Engineer: The target is Ribonuclease 3, RNase III domain, from Wolbachia sp. subsp. Drosophila simulans.
Target sequence: NDAISKIIDYKFTNYAILEEALTHPSVNKRNSKNQIVSYERLEFLGDSVLNMVVSATLFKLFPEEKEGALAKRKTDLVCGNTIANVAKEIKLGSFIIMNNSERCNGGRCNLKNLENSLEALIGAIYIDGG
Starting nanobody, numbered straight along the chain: QVQLVESGGGVVQAGGSLRLSCAASGSTFFTNYVAWYRQAPGNVRRLVAAIIVILRTPNYEDSVRGRFTISRDNAENTVSLQMNSLKPEDTAIYYCNVFTLRIFRFRLYDSWGQGTQVTVSS

In silico complex, binder last:
Amino acid sequence: NDAISKIIDYKFTNYAILEEALTHPSVNKRNSKNQIVSYERLEFLGDSVLNMVVSATLFKLFPEEKEGALAKRKTDLVCGNTIANVAKEIKLGSFIIMNNSERCNGGRCNLKNLENSLEALIGAIYIDGG
Amino acid sequence: QVQLVESGGGVVQAGGSLRLSCAASGSTFFTNYVAWYRQAPGNVRRLVAAIIVILRTPNYEDSVRGRFTISRDNAENTVSLQMNSLKPEDTAIYYCNVFTLRIFRFRLYDSWGQGTQVTVSS
């Protein structure tokens, strides 16, 4: 928990949602209310949060650029490869919770897992603290 | 509110180097970017370099690309601008800028330092 808080520069108050954001679907986990506790729904939310944050940033940084130019910049910045590389840089793979089969097949270095988990983490941070 | 303190400005000969530093207090998770701007006499304030925080992506004005490097130190909560191969046209007041979006409040916080003078003599 302290290790993950350091690499993302955010300290969670709801640890259950942090665990959910770090849980790969291969775990196939459900809570006592039969709700899925892996990162897919948080990833869905996190994609929207990431796009909004990047759009606001570009709007502020490039006030003389037209919408088409801003859209191109955003597309280049939020592509899956860029997001996966950020996740690699912060070593997020070591924190992802997965079953033995996924782990043995290189799940911690899988670019799609890295991308999805980082987006889920962004979604979780939004829910936990906005 | 974020408070910003700049340091490192001064007078240097053309071809020289300076390192500007900006210490931030009160930073939040959703700091969207940290940036350096500059304003030469008689001109508008213009972006020099920025880091898009969540993507860790630096951006540079064309005239400084390859000469200036923006960096961020999370441990010290500072942002720096390493300025190499300085030219007289780089003479300006340099300002640190932090932009924060508080999503739940739909509020944009735009914080500026007081500025630090950089003078490049020929």
Whatever we say here about structure or binding is a computed prediction, not a laboratory measurement. The first mutant carries four edits: F29I in CDR1, I52N and N59R in CDR2, and F104L in CDR3. How does it compare with the reference, which for now is the starting design?

Analyst: The combination is computed to be unfavorable, so the reference stays. In the reference, the binder's F29 rests on the target's Y10 and I125, I52 sits against T57 and L77, and F104 lies on G130. N59 only grazes F62 and R73. The model cannot place the mutant reliably, so its new contacts are unknown. One plausible cost is I52N, which puts a polar side chain where a hydrophobic one met L77, but the four edits cannot be separated.

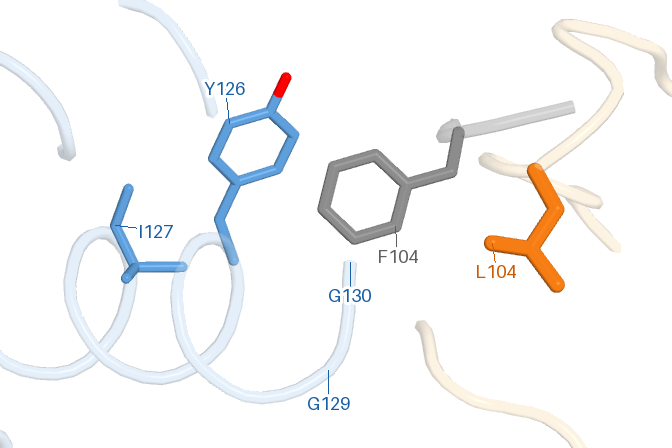
Close-up of F104L, laid onto the earlier design's pose, with the old side chain gray, the new one orange and target residues Y126, I127, G129 and G130 blue. Each close-up shows one of several predicted models, with close polar atoms joined by dashes; the discussion ignores those that don't recur across predictions.

Engineer: Now a single edit in CDR3: F99I. Does a different hydrophobic side chain serve there?

Analyst: Not according to the model: F99I is predicted to be damaging, and F99 stays in the reference. The binder's F99 packs against A56 and K60, on one of the target's helices. I99 is still hydrophobic but has no aromatic ring, and that flat surface is probably what is missed. The mutant's own placement is too uncertain to show what I99 touches.

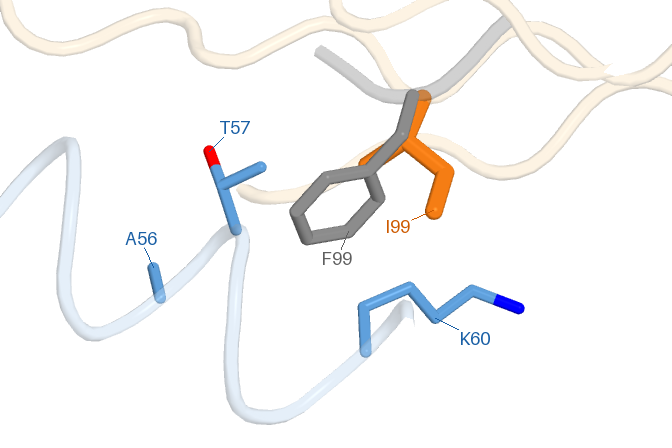
Close-up of F99I, laid onto the earlier design's pose, with target residues A56, T57 and K60.

Engineer: Back to CDR1, with F29Y alone. What does the added hydroxyl do?

Analyst: Very little. F29Y is predicted to be tolerated, with no real change from the reference, and it is not carried forward. F29 touches the target's Y10 and I125; Y29 keeps Y10 and loses I125. The ring is retained, which may be why the swap is nearly neutral.

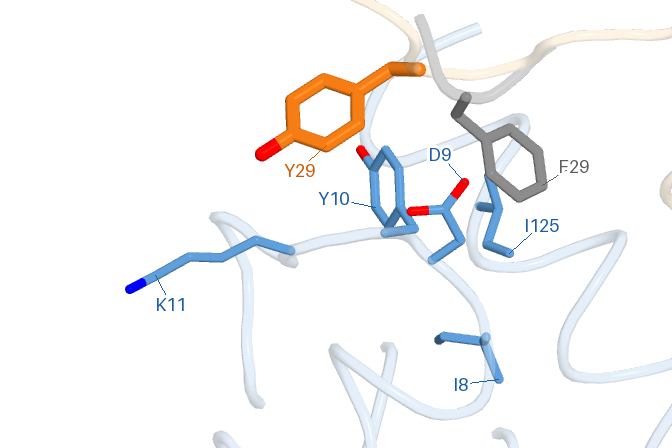
Close-up of F29Y, with target residues I8, D9, Y10, K11 and I125.

Engineer: D110G removes a charged side chain near the end of CDR3. What does the model make of it?

Analyst: It is predicted to be tolerated, about level with the reference, which keeps D110. That is notable, because D110 forms a salt bridge with the target's K60, and G110 has no side chain to replace it, coming only marginally close to L61. The nanobody also settles into a different pose, so this is not a clean test of the salt bridge. It does suggest that the design can manage without it.

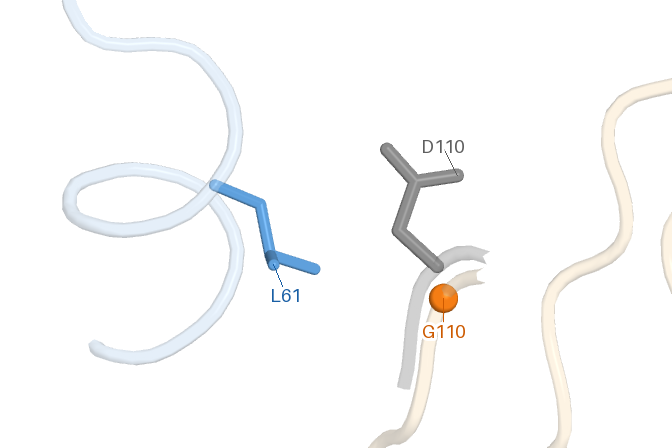
Close-up of D110G, with the old binder laid onto the new pose and target residue L61 drawn.

Engineer: Four edits together: F29R and N32L in CDR1, R56G in CDR2, and F99G in CDR3.

Analyst: The predicted effect is negative, and none of the four is kept. In the reference, F29 covers Y10 and I125, N32 hydrogen-bonds to T57, R56 lies against I90, and F99 packs on A56 and K60. The mutant has no dependable pose, so what replaces these contacts is unclear. F99G probably contributes, since it strips away the whole side chain at a position where even isoleucine is predicted to fall short, but its share cannot be isolated.

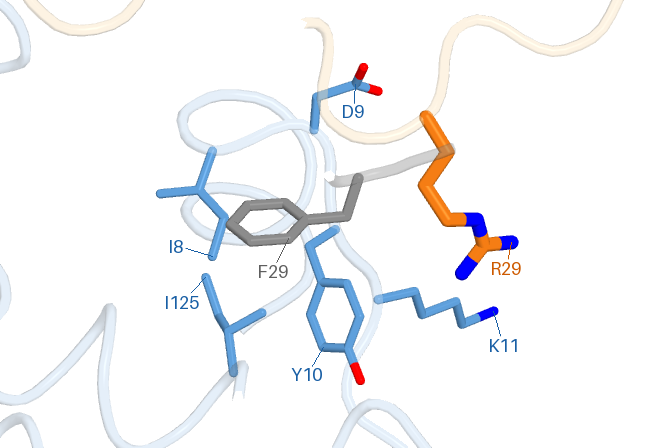
Close-up of F29R, with target residues I8, D9, Y10, K11 and I125.

Engineer: What about Y33G, on its own in CDR1?

Analyst: Y33G is computed to be unfavorable, and Y33 remains. The binder's Y33 packs on T57, K60 and L61, three neighbors on one target helix. Glycine offers no side chain to cover them, which is the likely reason for the loss, though the mutant's pose is too uncertain to inspect directly.

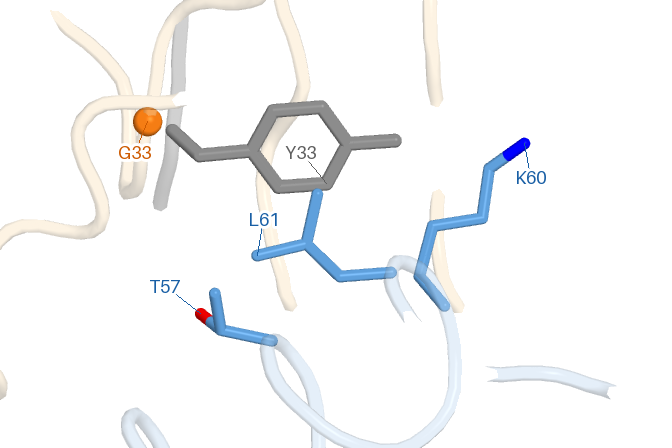
Close-up of Y33G, laid onto the earlier design's pose, with target residues T57, K60 and L61.

Engineer: Another group: F29V in CDR1, L55S in CDR2, and F104Y and D110A in CDR3.

Analyst: This one is predicted to be strongly damaging, and the reference is unchanged. L55 normally packs on the target's V54 and L77, F29 on Y10 and I125, and F104 on G130, while D110 pairs with K60. No trustworthy arrangement emerges for the mutant. Putting a small polar serine against V54 and L77 is a likely weakness, but the blame cannot be divided among the four edits.

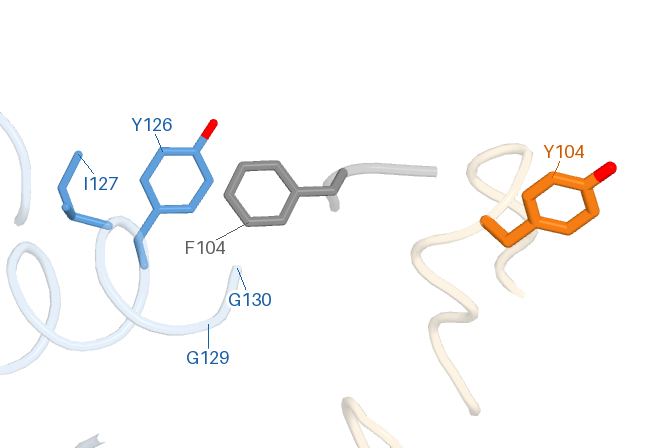
Close-up of F104Y, laid onto the earlier design's pose, with target residues Y126, I127, G129 and G130.

Engineer: And F29R, A50R, I52V and F104L as a set? The middle two are in CDR2.

Analyst: The set is predicted to be damaging, so nothing carries over. A50 is a small residue resting on the target's L61, and I52 sits beside it against T57 and L77. A50R introduces a long, charged side chain next to L61, a poor match on size and polarity, and I suspect it hurts. That is only an inference: the model gives no firm pose, and F29R, I52V and F104L changed at the same time.

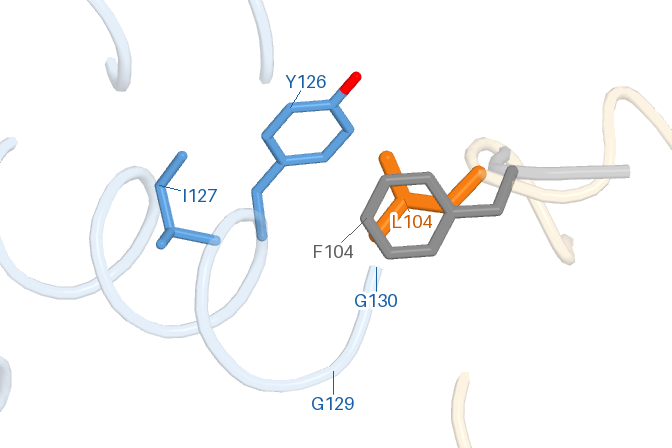
Close-up of F104L, laid onto the earlier design's pose, with target residues Y126, I127, G129 and G130.

Engineer: I103V is a small trim in CDR3. Is it noticed?

Analyst: Hardly. I103V is predicted to be tolerated, level with the reference, which keeps I103. The isoleucine packs on the target's M52, V53 and Y126; the valine keeps M52 and Y126. Valine is slightly smaller but equally hydrophobic, which fits the flat result. Elsewhere, Y33 gains a hydrogen bond to K60, while F29 loses Y10 and D110 no longer packs on K60.

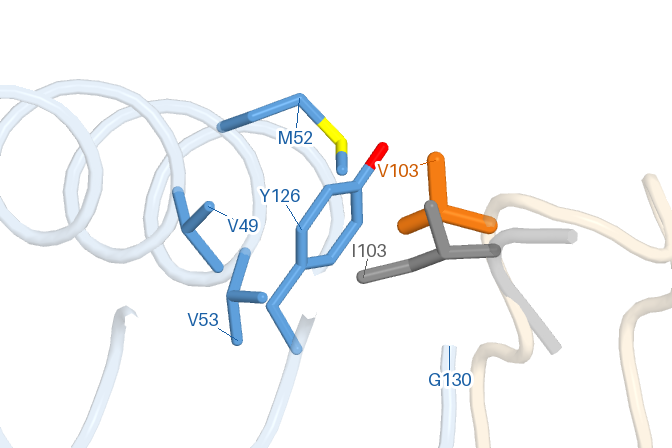
Close-up of I103V, with target residues V49, M52, V53, Y126 and G130.

Engineer: Y33F keeps the ring and drops the hydroxyl. Which matters more?

Analyst: The ring, it seems. Y33F is predicted to be tolerated, with no meaningful change, and Y33 stays in the reference. F33 still packs on the target's T57, K60 and L61, and the only listed loss is D110's packing on K60. Next to the damaging Y33G, this suggests that aromatic bulk does most of the work here.

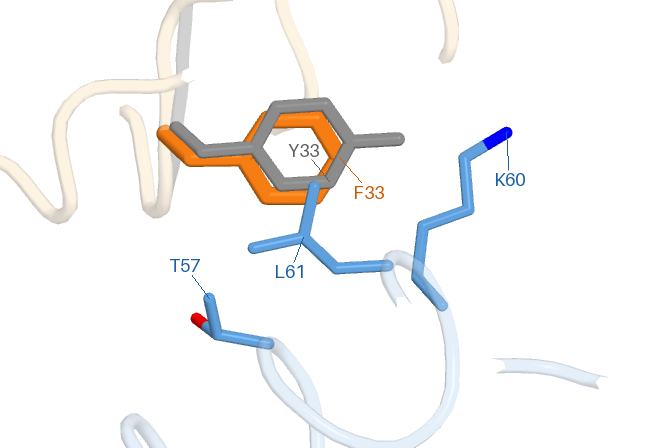
Close-up of Y33F, with target residues T57, K60 and L61.

Engineer: F29S, alone. That swaps a large aromatic side chain for a small polar one.

Analyst: It is computed to be strongly favorable, and F29S is carried forward into a new reference. S29 itself makes no lasting contact with the target, giving up Y10 and I125. The gains are next door: F30 now packs on Y126 and G129, and R102 hydrogen-bonds to the backbone of G129. D110 loses its packing on K60. Perhaps the smaller side chain gives F30 room to settle, though the contacts alone do not fully account for so large an effect.

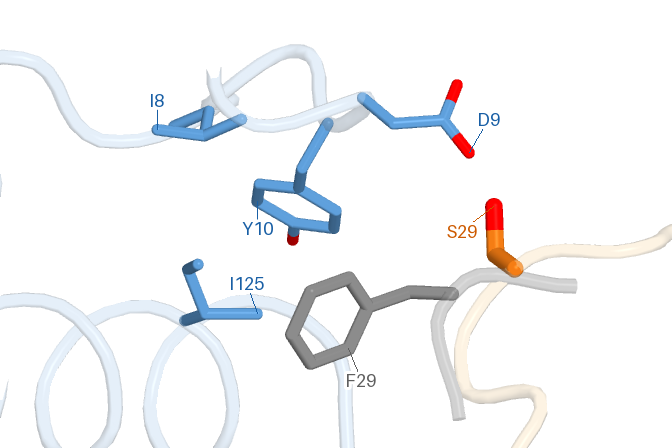
Close-up of F29S, with target residues I8, D9, Y10 and I125.

Engineer: With S29 in place, F30W enlarges the neighboring aromatic residue. Does that help?

Analyst: No, F30W is predicted to be strongly damaging, and F30 is retained. In the reference, F30 touches the target's Y10, I125, Y126 and G129; W30 keeps only I125. R102 also loses its hydrogen bond to the G129 backbone, and F104 its packing on I127. Tryptophan is probably too large for this spot.

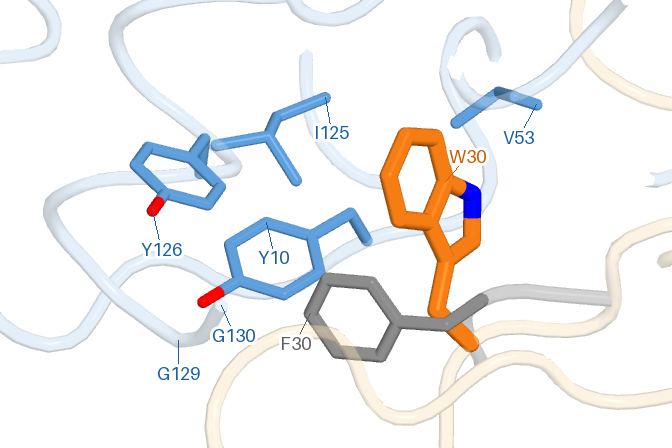
Close-up of F30W, with target residues Y10, V53, I125, Y126, G129 and G130.

Engineer: Then I103W, the same kind of enlargement, in CDR3.

Analyst: The predicted effect is strongly negative, so I103 stays for now. The contacts at the position itself would suggest otherwise: I103 packs on M52 and Y126, while W103 reaches V49, M52, V53, I122, I125, Y126 and G130, and the backbone hydrogen bond with G130 survives. The losses lie elsewhere, with F30 leaving I125 and Y126, and R102 dropping its bond to the G129 backbone. The bulky ring may be displacing its neighbors.

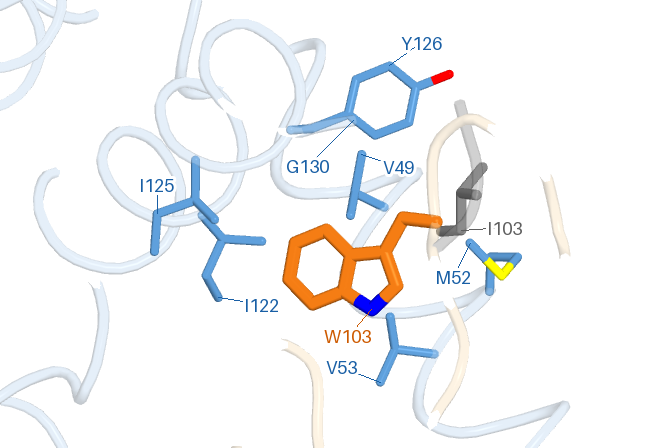
Close-up of I103W, with target residues V49, M52, V53, I122, I125, Y126 and G130.

Engineer: A set of four: F30E, F99I, F104Y and D110G.

Analyst: Together they are computed to be strongly unfavorable, and none is adopted. In the reference, F30 packs on Y10, I125, Y126 and G129, F99 on A56 and K60, and F104 on Y126, I127 and G130, while D110 pairs with K60. The mutant's pose is not reliable enough to read. F30E places a negative charge beside hydrophobic I125, a likely penalty, but F99I was already damaging alone in the starting design, and the shares cannot be separated.

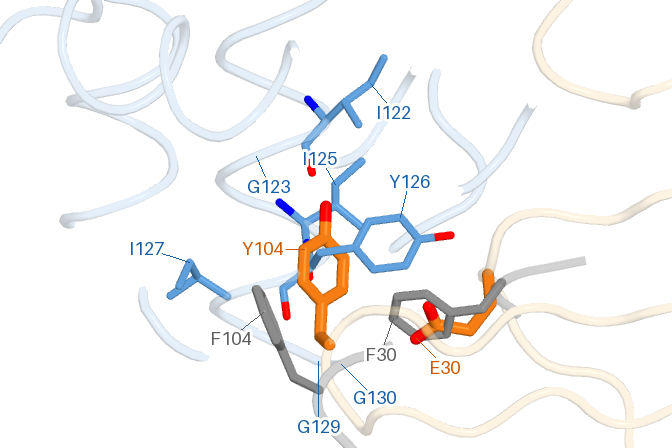
Close-up of F104Y and F30E, laid onto the earlier design's pose, with target residues I122, G123, I125, Y126, I127, G129 and G130.

Engineer: I103W returns, this time with F104R, R105S and Y109S, all in CDR3.

Analyst: This combination is predicted to be advantageous, and all four edits join the reference. W103 packs on the target's V49, V53, I122, I125, Y126 and G130. R104 replaces F104's packing on I127 with a hydrogen bond to that residue's backbone, and still packs on Y126 and G130. Neither S105 nor S109 makes a lasting contact. N32 gains packing on T57 and F106 on M52, while F30 gives up Y126 and G129. Since I103W alone was strongly damaging, its companions evidently change the outcome; R104's polar reach to the backbone may help, but no variant isolates it.

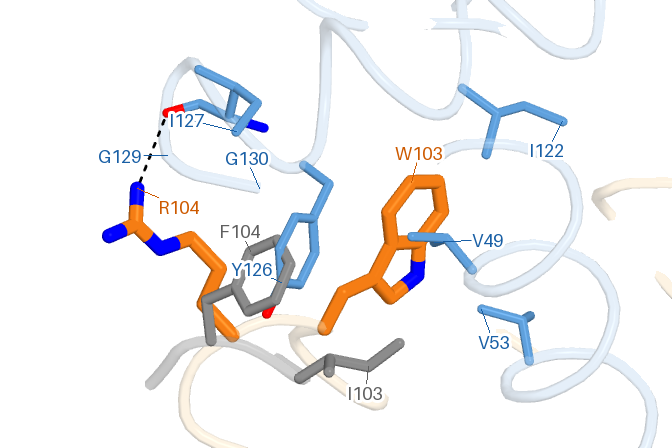
Close-up of I103W and F104R, with target residues V49, V53, I122, Y126, I127, G129 and G130.

Engineer: T31S, in CDR1, trims a single methyl group. Can that matter?

Analyst: The model says yes: T31S is computed to be favorable, and it is carried forward. Neither T31 nor S31 touches the target steadily, so any benefit must be indirect. Nearby, S27 and S29 both gain hydrogen bonds to the target's D9. Against that, F30 loses G130, and W103 and R104 lose their backbone hydrogen bonds with G130. The contacts do not clearly explain the net gain.

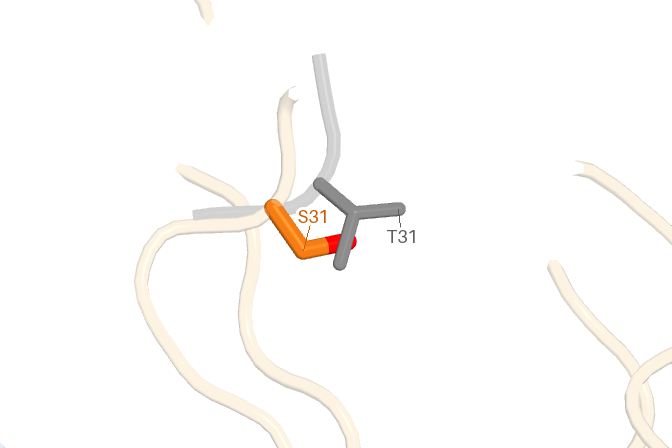
Close-up of T31S, where no target residue is close enough to be drawn.

Engineer: Now N32L and Y33W in CDR1, with F99Y and R104Q in CDR3.

Analyst: The predicted effect is strongly negative, and the reference holds. There, N32 hydrogen-bonds to T57 and to the V53 backbone, Y33 packs on T57, K60 and L61 and hydrogen-bonds to K60, F99 packs on K60, and R104 bonds to the backbone of Y126 and I127. The mutant lacks a dependable pose. Leucine at 32 cannot make N32's side-chain hydrogen bonds, a probable cost, but the four edits came together.

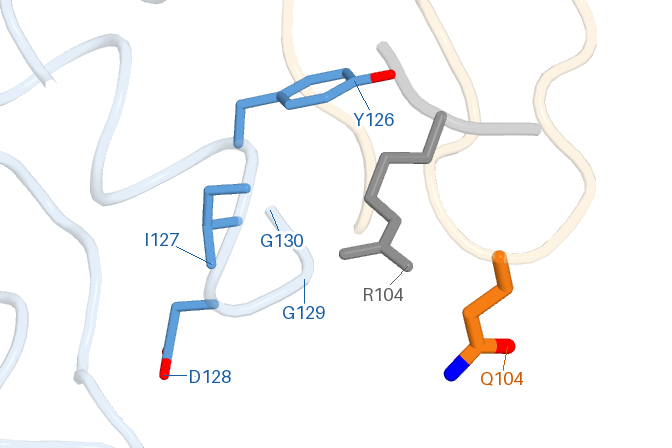
Close-up of R104Q, laid onto the earlier design's pose, with target residues Y126, I127, D128, G129 and G130.

Engineer: Which design comes out on top overall, and what does it carry?

Analyst: The reference that includes T31S. Relative to the start it has F29S, T31S, I103W, F104R, R105S and Y109S, and it is predicted to be far better.
Best design: QVQLVESGGGVVQAGGSLRLSCAASGSTSFSNYVAWYRQAPGNVRRLVAAIIVILRTPNYEDSVRGRFTISRDNAENTVSLQMNSLKPEDTAIYYCNVFTLRWRSFRLSDSWGQGTQVTVSS

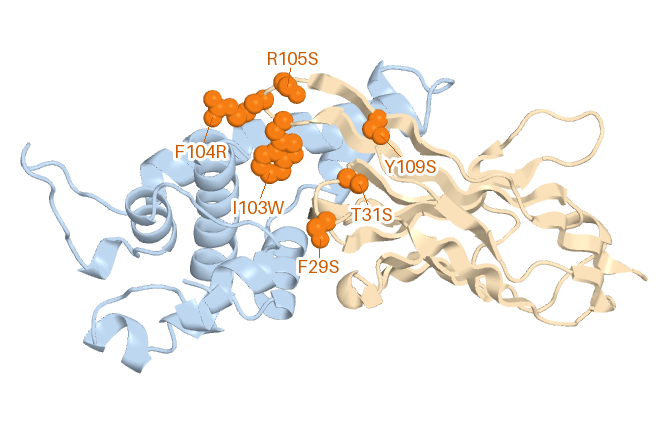
The whole final complex, with the target pale blue, the binder pale orange, and the side chains that differ from the start shown as orange spheres.

Engineer: So what does this target want from a binder?

Analyst: The predictions favor a hydrophobic core with polar contacts around it. In CDR2, I52, I54 and L55 cover the target's L50, V53, V54, T57, L77, T82 and I122, with small A50 against L61. Hydrophobic side chains look right there; polar or charged replacements appeared only in losing groups, so that caution is provisional. R56 adds a salt bridge to E89.

On the T57, K60 and L61 helix, position 33 wants an aromatic ring: phenylalanine is tolerated, glycine is not. Position 99 favors phenylalanine over isoleucine. N32 supplies hydrogen bonds, while D110's salt bridge with K60 looks dispensable, at least in the starting design.

Around Y10 and I125, the predictions favor phenylalanine at 30, not tryptophan, beside a small serine at 29, which can reach D9. At 103, tryptophan fills the hydrophobic patch from V49 to Y126, but it is favored only alongside F104R, R105S and Y109S; alone, it is predicted to do serious harm. R104 bonds well to the backbone of Y126 and I127, though its own contribution remains untested.

What to avoid is losing the rings at 33 and 99, or adding bulk at 30 or 103 without checking the neighbors. More contacts at one position do not guarantee a better predicted binder.